Q: The target is a bacterial methylase involved in ubiquinone/menaquinone biosynthesis, possibly just one domain of it.

Target sequence: MNPHVRKFQFIAPFYGLFFKPQVLGYSWVIKKHISELNIAGCETVLDLGSGTGAFGRCWQDLGYSVTAVDASPAMVQLCLKNGLQCLEQDFLEGLTFPDDHFDVVVSAYVAHGLPVADREKLYRESARVGKDLVLFHDFGGRSRFSISVIEKMEGSCYKEFIARAPGEMERSFRRVDALPLSSWTCWYICRP

Starting nanobody, numbered sequentially: QVKLEESGGGLVQAGGSLRLSCAASGRTFFLGSMGWFRQTPGKERELVAAINLDGDITHYADSVKGRFTISRDNAKSTVYLQMNSLKPEDTAVYYCAAATPSGSSVYWGPGTQVTVSS

Structure prediction before any mutation:
Amino acid sequence: MNPHVRKFQFIAPFYGLFFKPQVLGYSWVIKKHISELNIAGCETVLDLGSGTGAFGRCWQDLGYSVTAVDASPAMVQLCLKNGLQCLEQDFLEGLTFPDDHFDVVVSAYVAHGLPVADREKLYRESARVGKDLVLFHDFGGRSRFSISVIEKMEGSCYKEFIARAPGEMERSFRRVDALPLSSWTCWYICRP
Amino acid sequence: QVKLEESGGGLVQAGGSLRLSCAASGRTFFLGSMGWFRQTPGKERELVAAINLDGDITHYADSVKGRFTISRDNAKSTVYLQMNSLKPEDTAVYYCAAATPSGSSVYWGPGTQVTVSS
């Protein structure tokens, strides 16, 4: 058996076992901060780079019409099993949706893992298909202490993302607000 | 890549306590959800406890609620399981597991034996 195929078969069941803790975590954050988004009247959501579907599931549970996309077939299958509409698409190749197709685009923990050029494509495609809001749930912090701890950790590859992300996003969005959620995480609230 | 290693297992009498630790090495700051799983011979692995990236949201199997407490220290790349009021049915190999924040990868430790005698 192909080693890559064998790894997928082993990993996928355990993603289902982490799904509920992910949903609980995202649900607490969304309930606490959704009023900051000013999205009354929005109905449709794209969950971009959905993974297990946990972030998208929280929006679906709130009554939004959610479409999820992920480039990984294994993640698409897991997301479908977790009760979301999910499509296999790669935003680096261009999404198949027209401009302004979704009221809101959400993406959790995708951007930090991309090189700069790919992050720029993520922002452009998100701004293109998202009408009212693009929300990135990703690494950031409440204070310079949290950033200082990250910088001291050997082998941290994400400090450039935290420093650069707002400026990068401003090239694709009319307005970007960073809302700290914890010592380690942030909402980047982007207006197309 | 990321390696996980459990410690703190062993033999304990019913009613006793153990604390498991799982240390991660490599580029581990960016692990998302972490958890403890257990397996008895002839059965599938079951989730015992899980904790989110920030450490403020936890989930427990019904069989361990009120007895087990999961916690994490992100600066040390370590997750803990405090196991109190242990019962013979808690006897299993305990595995540490961690997912990346996106869920794109899952890492597993080799497991540590916990044996609870009557």

A: All structures and binding outcomes here are computed rather than measured.

Q: The first trial puts tyrosine in place of the binder's Pro101, which rests on target Tyr109 and Phe139 from CDR3. Is that bad news for predicted binding?

A: Yes, very bad news. No reliable pose emerges. Proline's compact ring may fit where tyrosine cannot, or may hold the loop in shape.

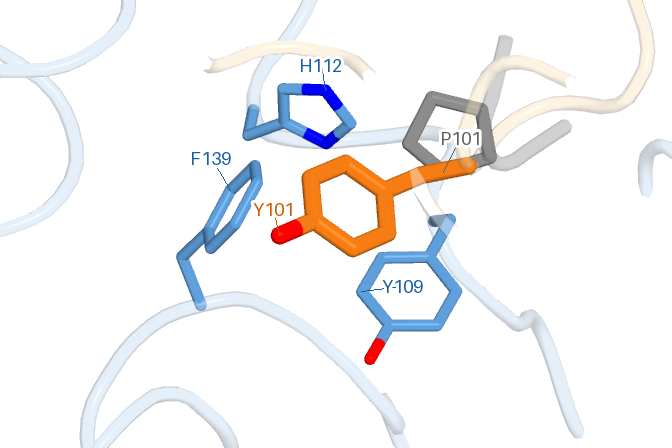
Tyrosine in place of Pro101 near target Tyr109, His112 and Phe139, with the old side chain gray, the new one orange and target residues blue. Here and below, any dashes link polar atoms that lie close in one sampled model; a bond that most other predictions lack is treated as absent in the text.

Q: What happens with valine in place of CDR1's Phe29, which contacts target Met153 and Trp184, plus glutamate in place of CDR3's Val106, which contacts target Tyr15?

A: Binding probably improves, making this the current lead. The binder's Val29 only grazes target Tyr158, Glu106 keeps the Tyr15 contact, and Phe30 gains target Val149. Neither edit can be credited alone.

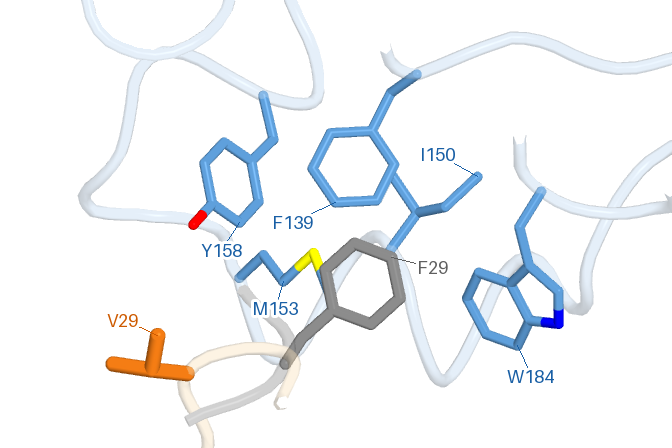
Valine in place of Phe29, near target Met153, Tyr158 and Trp184.

Q: CDR2's Leu53 now lies against target Trp184. Is proline in its place affinity-enhancing, affinity-reducing or neutral?

A: Strongly affinity-reducing, by prediction, with no dependable pose. Proline may distort the loop while removing a greasy partner for the tryptophan.

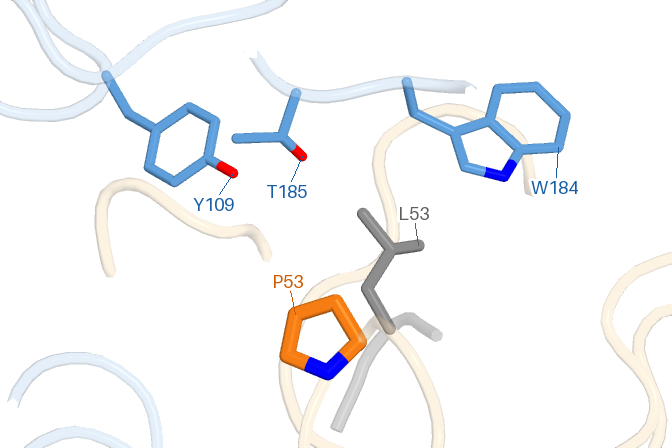
Proline in place of Leu53, near target Tyr109, Trp184 and Thr185.

Q: CDR2's Asp54 hydrogen-bonds to target Ser182. Is binding worse or better with phenylalanine in its place?

A: Far worse in the model, which finds no convincing pose. Phenylalanine's side chain cannot make that bond, and its bulk probably suits this polar spot poorly.

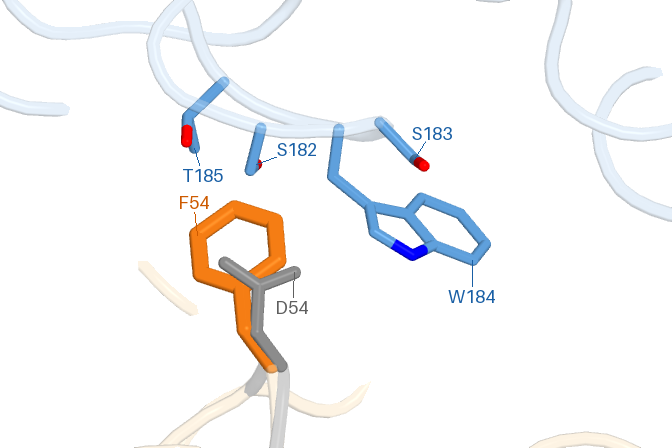
Phenylalanine in place of Asp54, overlaid on the earlier pose near target Ser182 and Trp184.

Q: CDR1's Gly35 just brushes target Phe18. Would I regret ordering tyrosine in its place?

A: Probably; predicted binding gets much worse, and no pose is trustworthy. There may be too little room for a ring here.

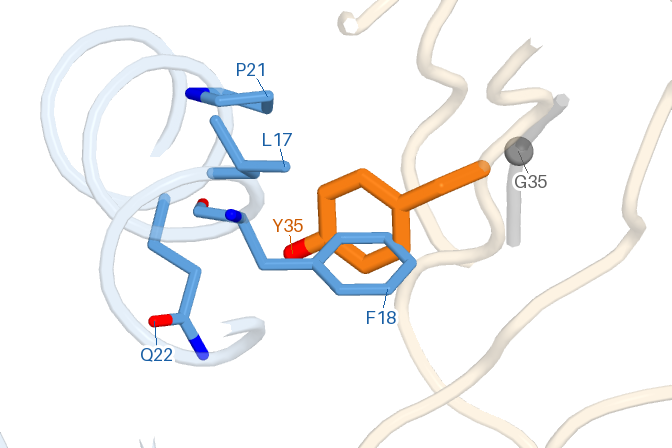
Tyrosine in place of Gly35, overlaid on the earlier pose near target Leu17 and Phe18.

Q: Is leucine in place of the binder's Glu106, which leans on target Tyr15, bad news?

A: Yes, predicted binding falls sharply, with no credible pose. The contacts don't explain it, especially as the starting design has a hydrophobic valine here.

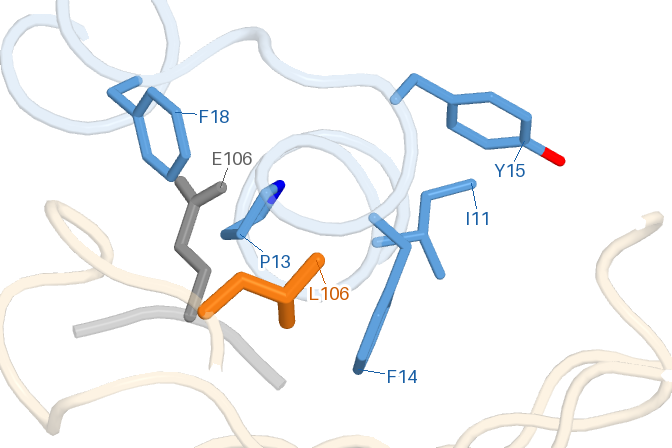
Leucine in place of Glu106, near target Phe14, Tyr15 and Phe18.

Q: What happens with tyrosine in place of CDR1's Ser33, which touches target Phe18?

A: Binding probably improves, and this becomes the current lead. Tyr33 meets target Phe18, Pro21 and Gln22 and hydrogen-bonds to Pro21's backbone. Glu106 gains target Gly16, while Phe30 loses target Val149 and Ile57 loses target Trp28. The ring likely covers helix surface that serine cannot reach.

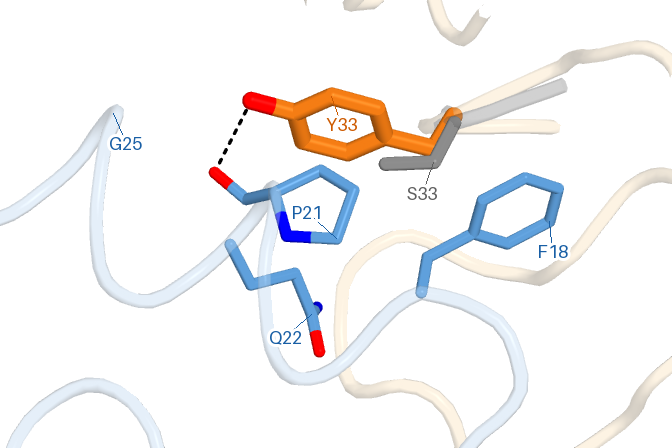
Tyrosine in place of Ser33, near target Phe18, Pro21 and Gln22.

Q: Classify a pair of CDR1 edits: leucine in place of Val29, now against target Met153, and tryptophan in place of Gly35, which skims target Phe18.

A: Strongly affinity-reducing, as modelled. The binder sits differently, with Leu29 making no lasting contact and Trp35 meeting target Ile11, Phe14, Tyr15 and Phe18. Bulk at position 35 may displace the binder, though either edit could be responsible.

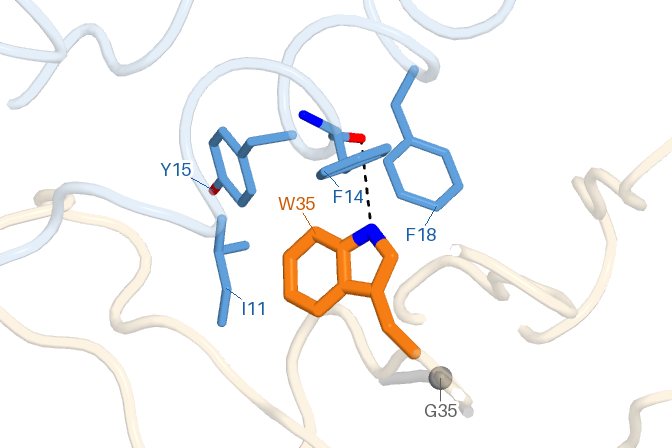
Tryptophan in place of Gly35 near target Ile11, Phe14, Tyr15 and Phe18, with the old binder overlaid on the new pose.

Q: CDR2's Gly55 has no consistent target contact. Is binding worse or better with isoleucine in its place?

A: Better, by prediction, so this is now the current lead. Ile55 settles against target Gly25 and Trp28, plausibly covering an unused hydrophobic patch. The pose shifts: Asp54 adds hydrogen bonds to target Trp184 and Thr185, and Arg45 reaches target Phe14. Tyr33 loses its hydrogen bond, Phe30 leaves target Tyr158, and Ile57 leaves Gly25.

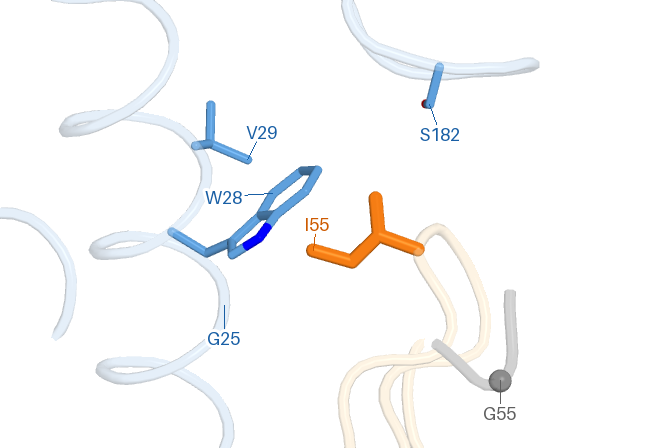
Isoleucine in place of Gly55 near target Gly25 and Trp28, with the old binder overlaid on the new pose.

Q: Would I regret methionine in place of the binder's Gly35, still at the edge of target Phe18?

A: Probably; modelled binding gets worse. Met35 contacts target Phe14 and Phe18, but the pose moves. Leu31 picks up target Ser146, Val149 and Ile150, while Phe30 loses target Phe139, Ile150 and Trp184. Even a flexible side chain seems too large here.

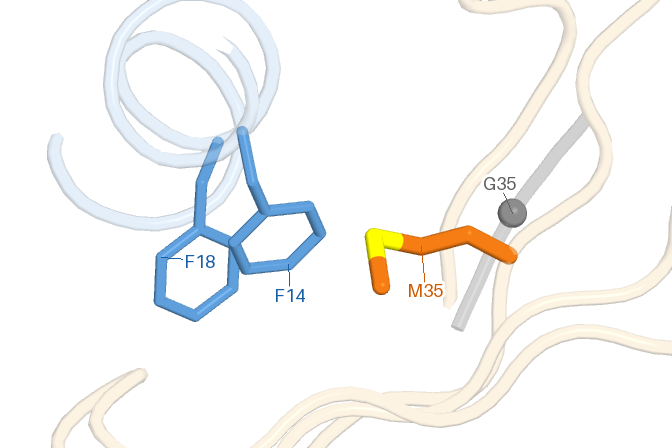
Methionine in place of Gly35, near target Phe14 and Phe18.

Q: CDR3's Ser102 touches target Tyr109 and makes a backbone hydrogen bond to target Gln22. Is lysine in its place bad news?

A: Neither good nor bad in the prediction, so the current lead stays. Lys102 keeps both interactions, perhaps because neither needs serine's hydroxyl. Arg45's contact with target Phe14 and Gly103's backbone bond to target Tyr15 disappear at no apparent cost.

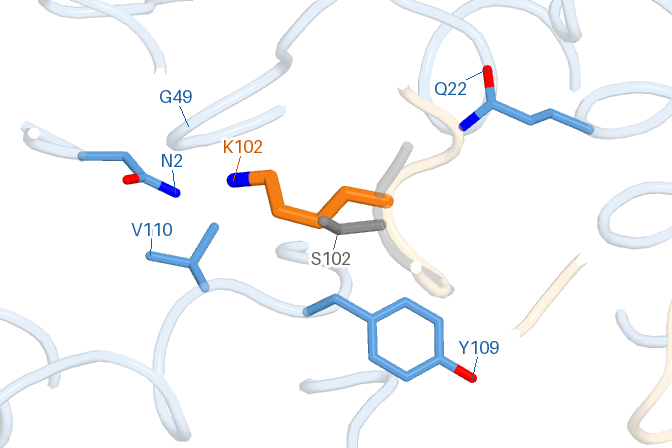
Lysine in place of Ser102, near target Gln22 and Tyr109.

Q: What happens with leucine in place of that same Ser102, beside target Gln22 and Tyr109?

A: Binding probably deteriorates. Leu102 keeps both interactions, but the losses seen with lysine recur, and Glu106 also comes off target Tyr15. A branched, greasy side chain may unsettle the loop.

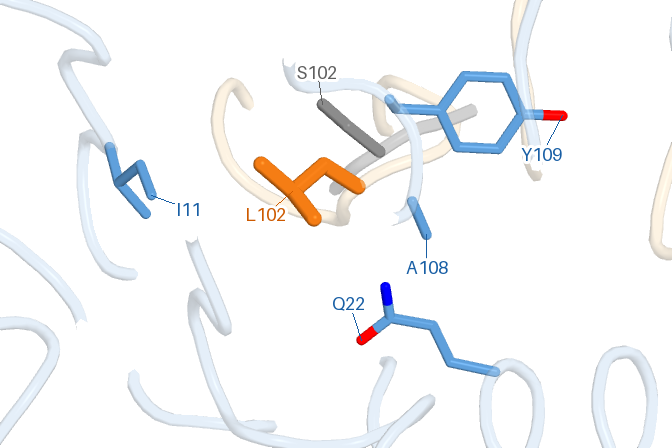
Leucine in place of Ser102, near target Gln22 and Tyr109.

Q: The binder's Glu106 now contacts target Tyr15 and hydrogen-bonds to the backbone of target Gly16 and Leu17. Classify valine in its place.

A: Predicted to be neutral, so glutamate stays. Val106 rests on target Phe14 instead. His59 takes over target Leu24 from Ile57, Ser104 gains target Phe8, and the Arg45 and Gly103 contacts go. New packing may offset the lost bonds, though that leaves leucine's result unexplained.

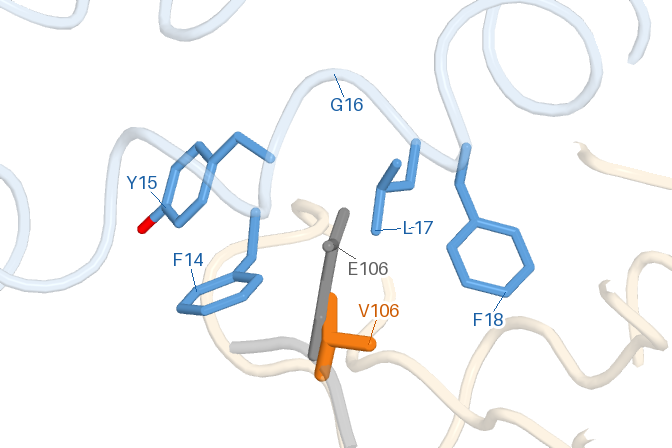
Valine in place of Glu106, near target Phe14, Tyr15, Gly16 and Leu17.

Q: Is binding worse or better with valine in place of the binder's Ser102, which meets target Gln22 and Tyr109?

A: Worse, as computed. Val102 contacts target Tyr109, His112 and Phe139, and its backbone bond switches to target Tyr15. Leu31 replaces Phe30 on target Ile150 and Trp184, Phe30 also loses target Phe139, and Thr100 gains target Glu154. Dislodging Phe30 may outweigh the gains.

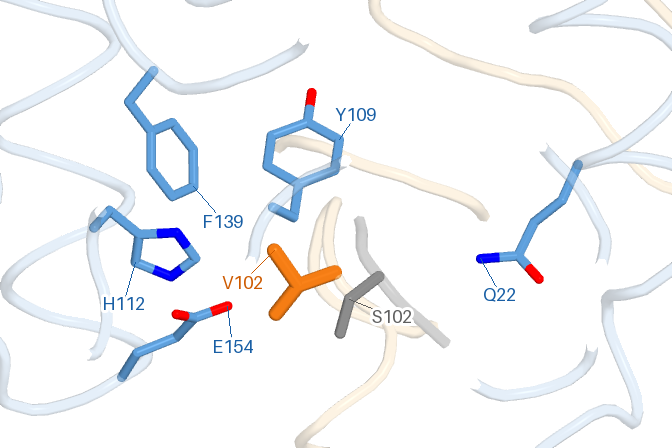
Valine in place of Ser102, near target Tyr109, His112 and Phe139.

Q: Would I regret aspartate in place of both Ser102, which meets target Gln22 and Tyr109, and Glu106, which holds target Tyr15, Gly16 and Leu17?

A: Probably; predicted binding gets worse. Asp102 keeps Tyr109 but loses the Gln22 bond, and Asp106 only skims its neighbours, perhaps being too short for glutamate's hydrogen bonds. Phe30 regains target Tyr158, while Arg45 loses target Phe14. The two edits' effects can't be separated.

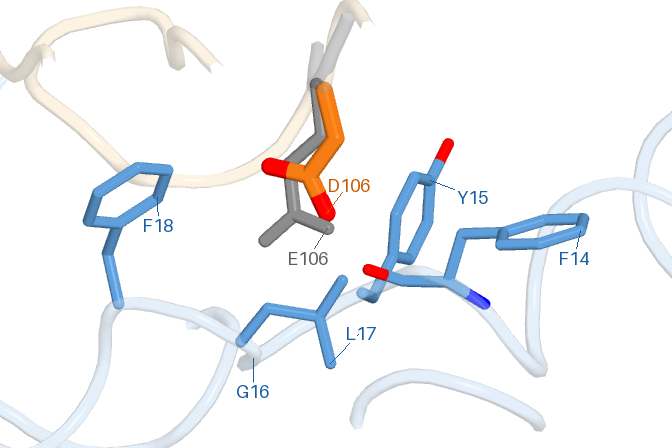
Aspartate in place of Glu106, near target Tyr15, Gly16 and Leu17.

Q: Take alanine in place of CDR1's Met34, which grazes target Phe18, plus methionine in place of CDR2's Ala50, which touches target Phe18 and Pro21. Bad news?

A: Yes, predicted binding is far worse. Ala34 has no stable contact, and Met50 keeps both partners. Phe30 loses target Phe139 and Ile150, and target Leu24 passes from Ile57 to His59. Position 34 usually faces the nanobody's core, so shrinking it may loosen CDR1, but crowding at 50 is also possible.

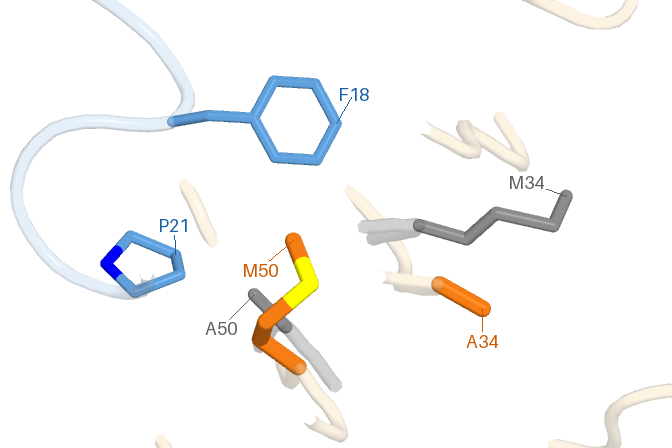
Methionine in place of Ala50 and alanine in place of Met34, near target Phe18 and Pro21.

Q: Which design is best overall?

A: The current lead, carrying Val29, Tyr33, Ile55 and Glu106. It is predicted to bind far better than the start, with a confidently modelled interface.

Final sequence: QVKLEESGGGLVQAGGSLRLSCAASGRTVFLGYMGWFRQTPGKERELVAAINLDIDITHYADSVKGRFTISRDNAKSTVYLQMNSLKPEDTAVYYCAAATPSGSSEYWGPGTQVTVSS

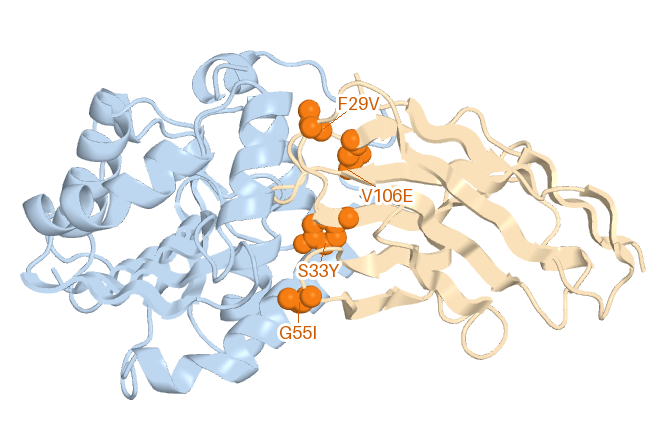
The final complex, with the target pale blue, the binder pale orange and side chains that differ from the start as orange spheres.

Q: What does this target want from a binder?

A: The predictions favor hydrophobic cover for the target's stretch from Phe14 to Trp28: tyrosine at binder position 33 over Phe18 and Pro21, and isoleucines at 55 and 57 against Trp28, supported by framework Phe37 and Trp108. Binder Phe30, Leu53 and Pro101 cover the patch formed by target Phe139, Trp184 and Tyr109.

Among polar contacts, they favor aspartate at binder position 54, bonding to target Ser182, Trp184 and Thr185, and a CDR3 backbone that reaches target Tyr15 and Gln22. Serine or lysine suits 102, and glutamate or valine suits 106.

They disfavor enlarging the binder's Gly35, proline at 53, the aromatic rings tried at 54 and 101, leucine or valine at 102, and leucine at 106. The double aspartate and the paired edits at 34 and 50 also fare poorly. Added bulk seems to help where there is open surface to cover, and to hurt where it displaces existing contacts.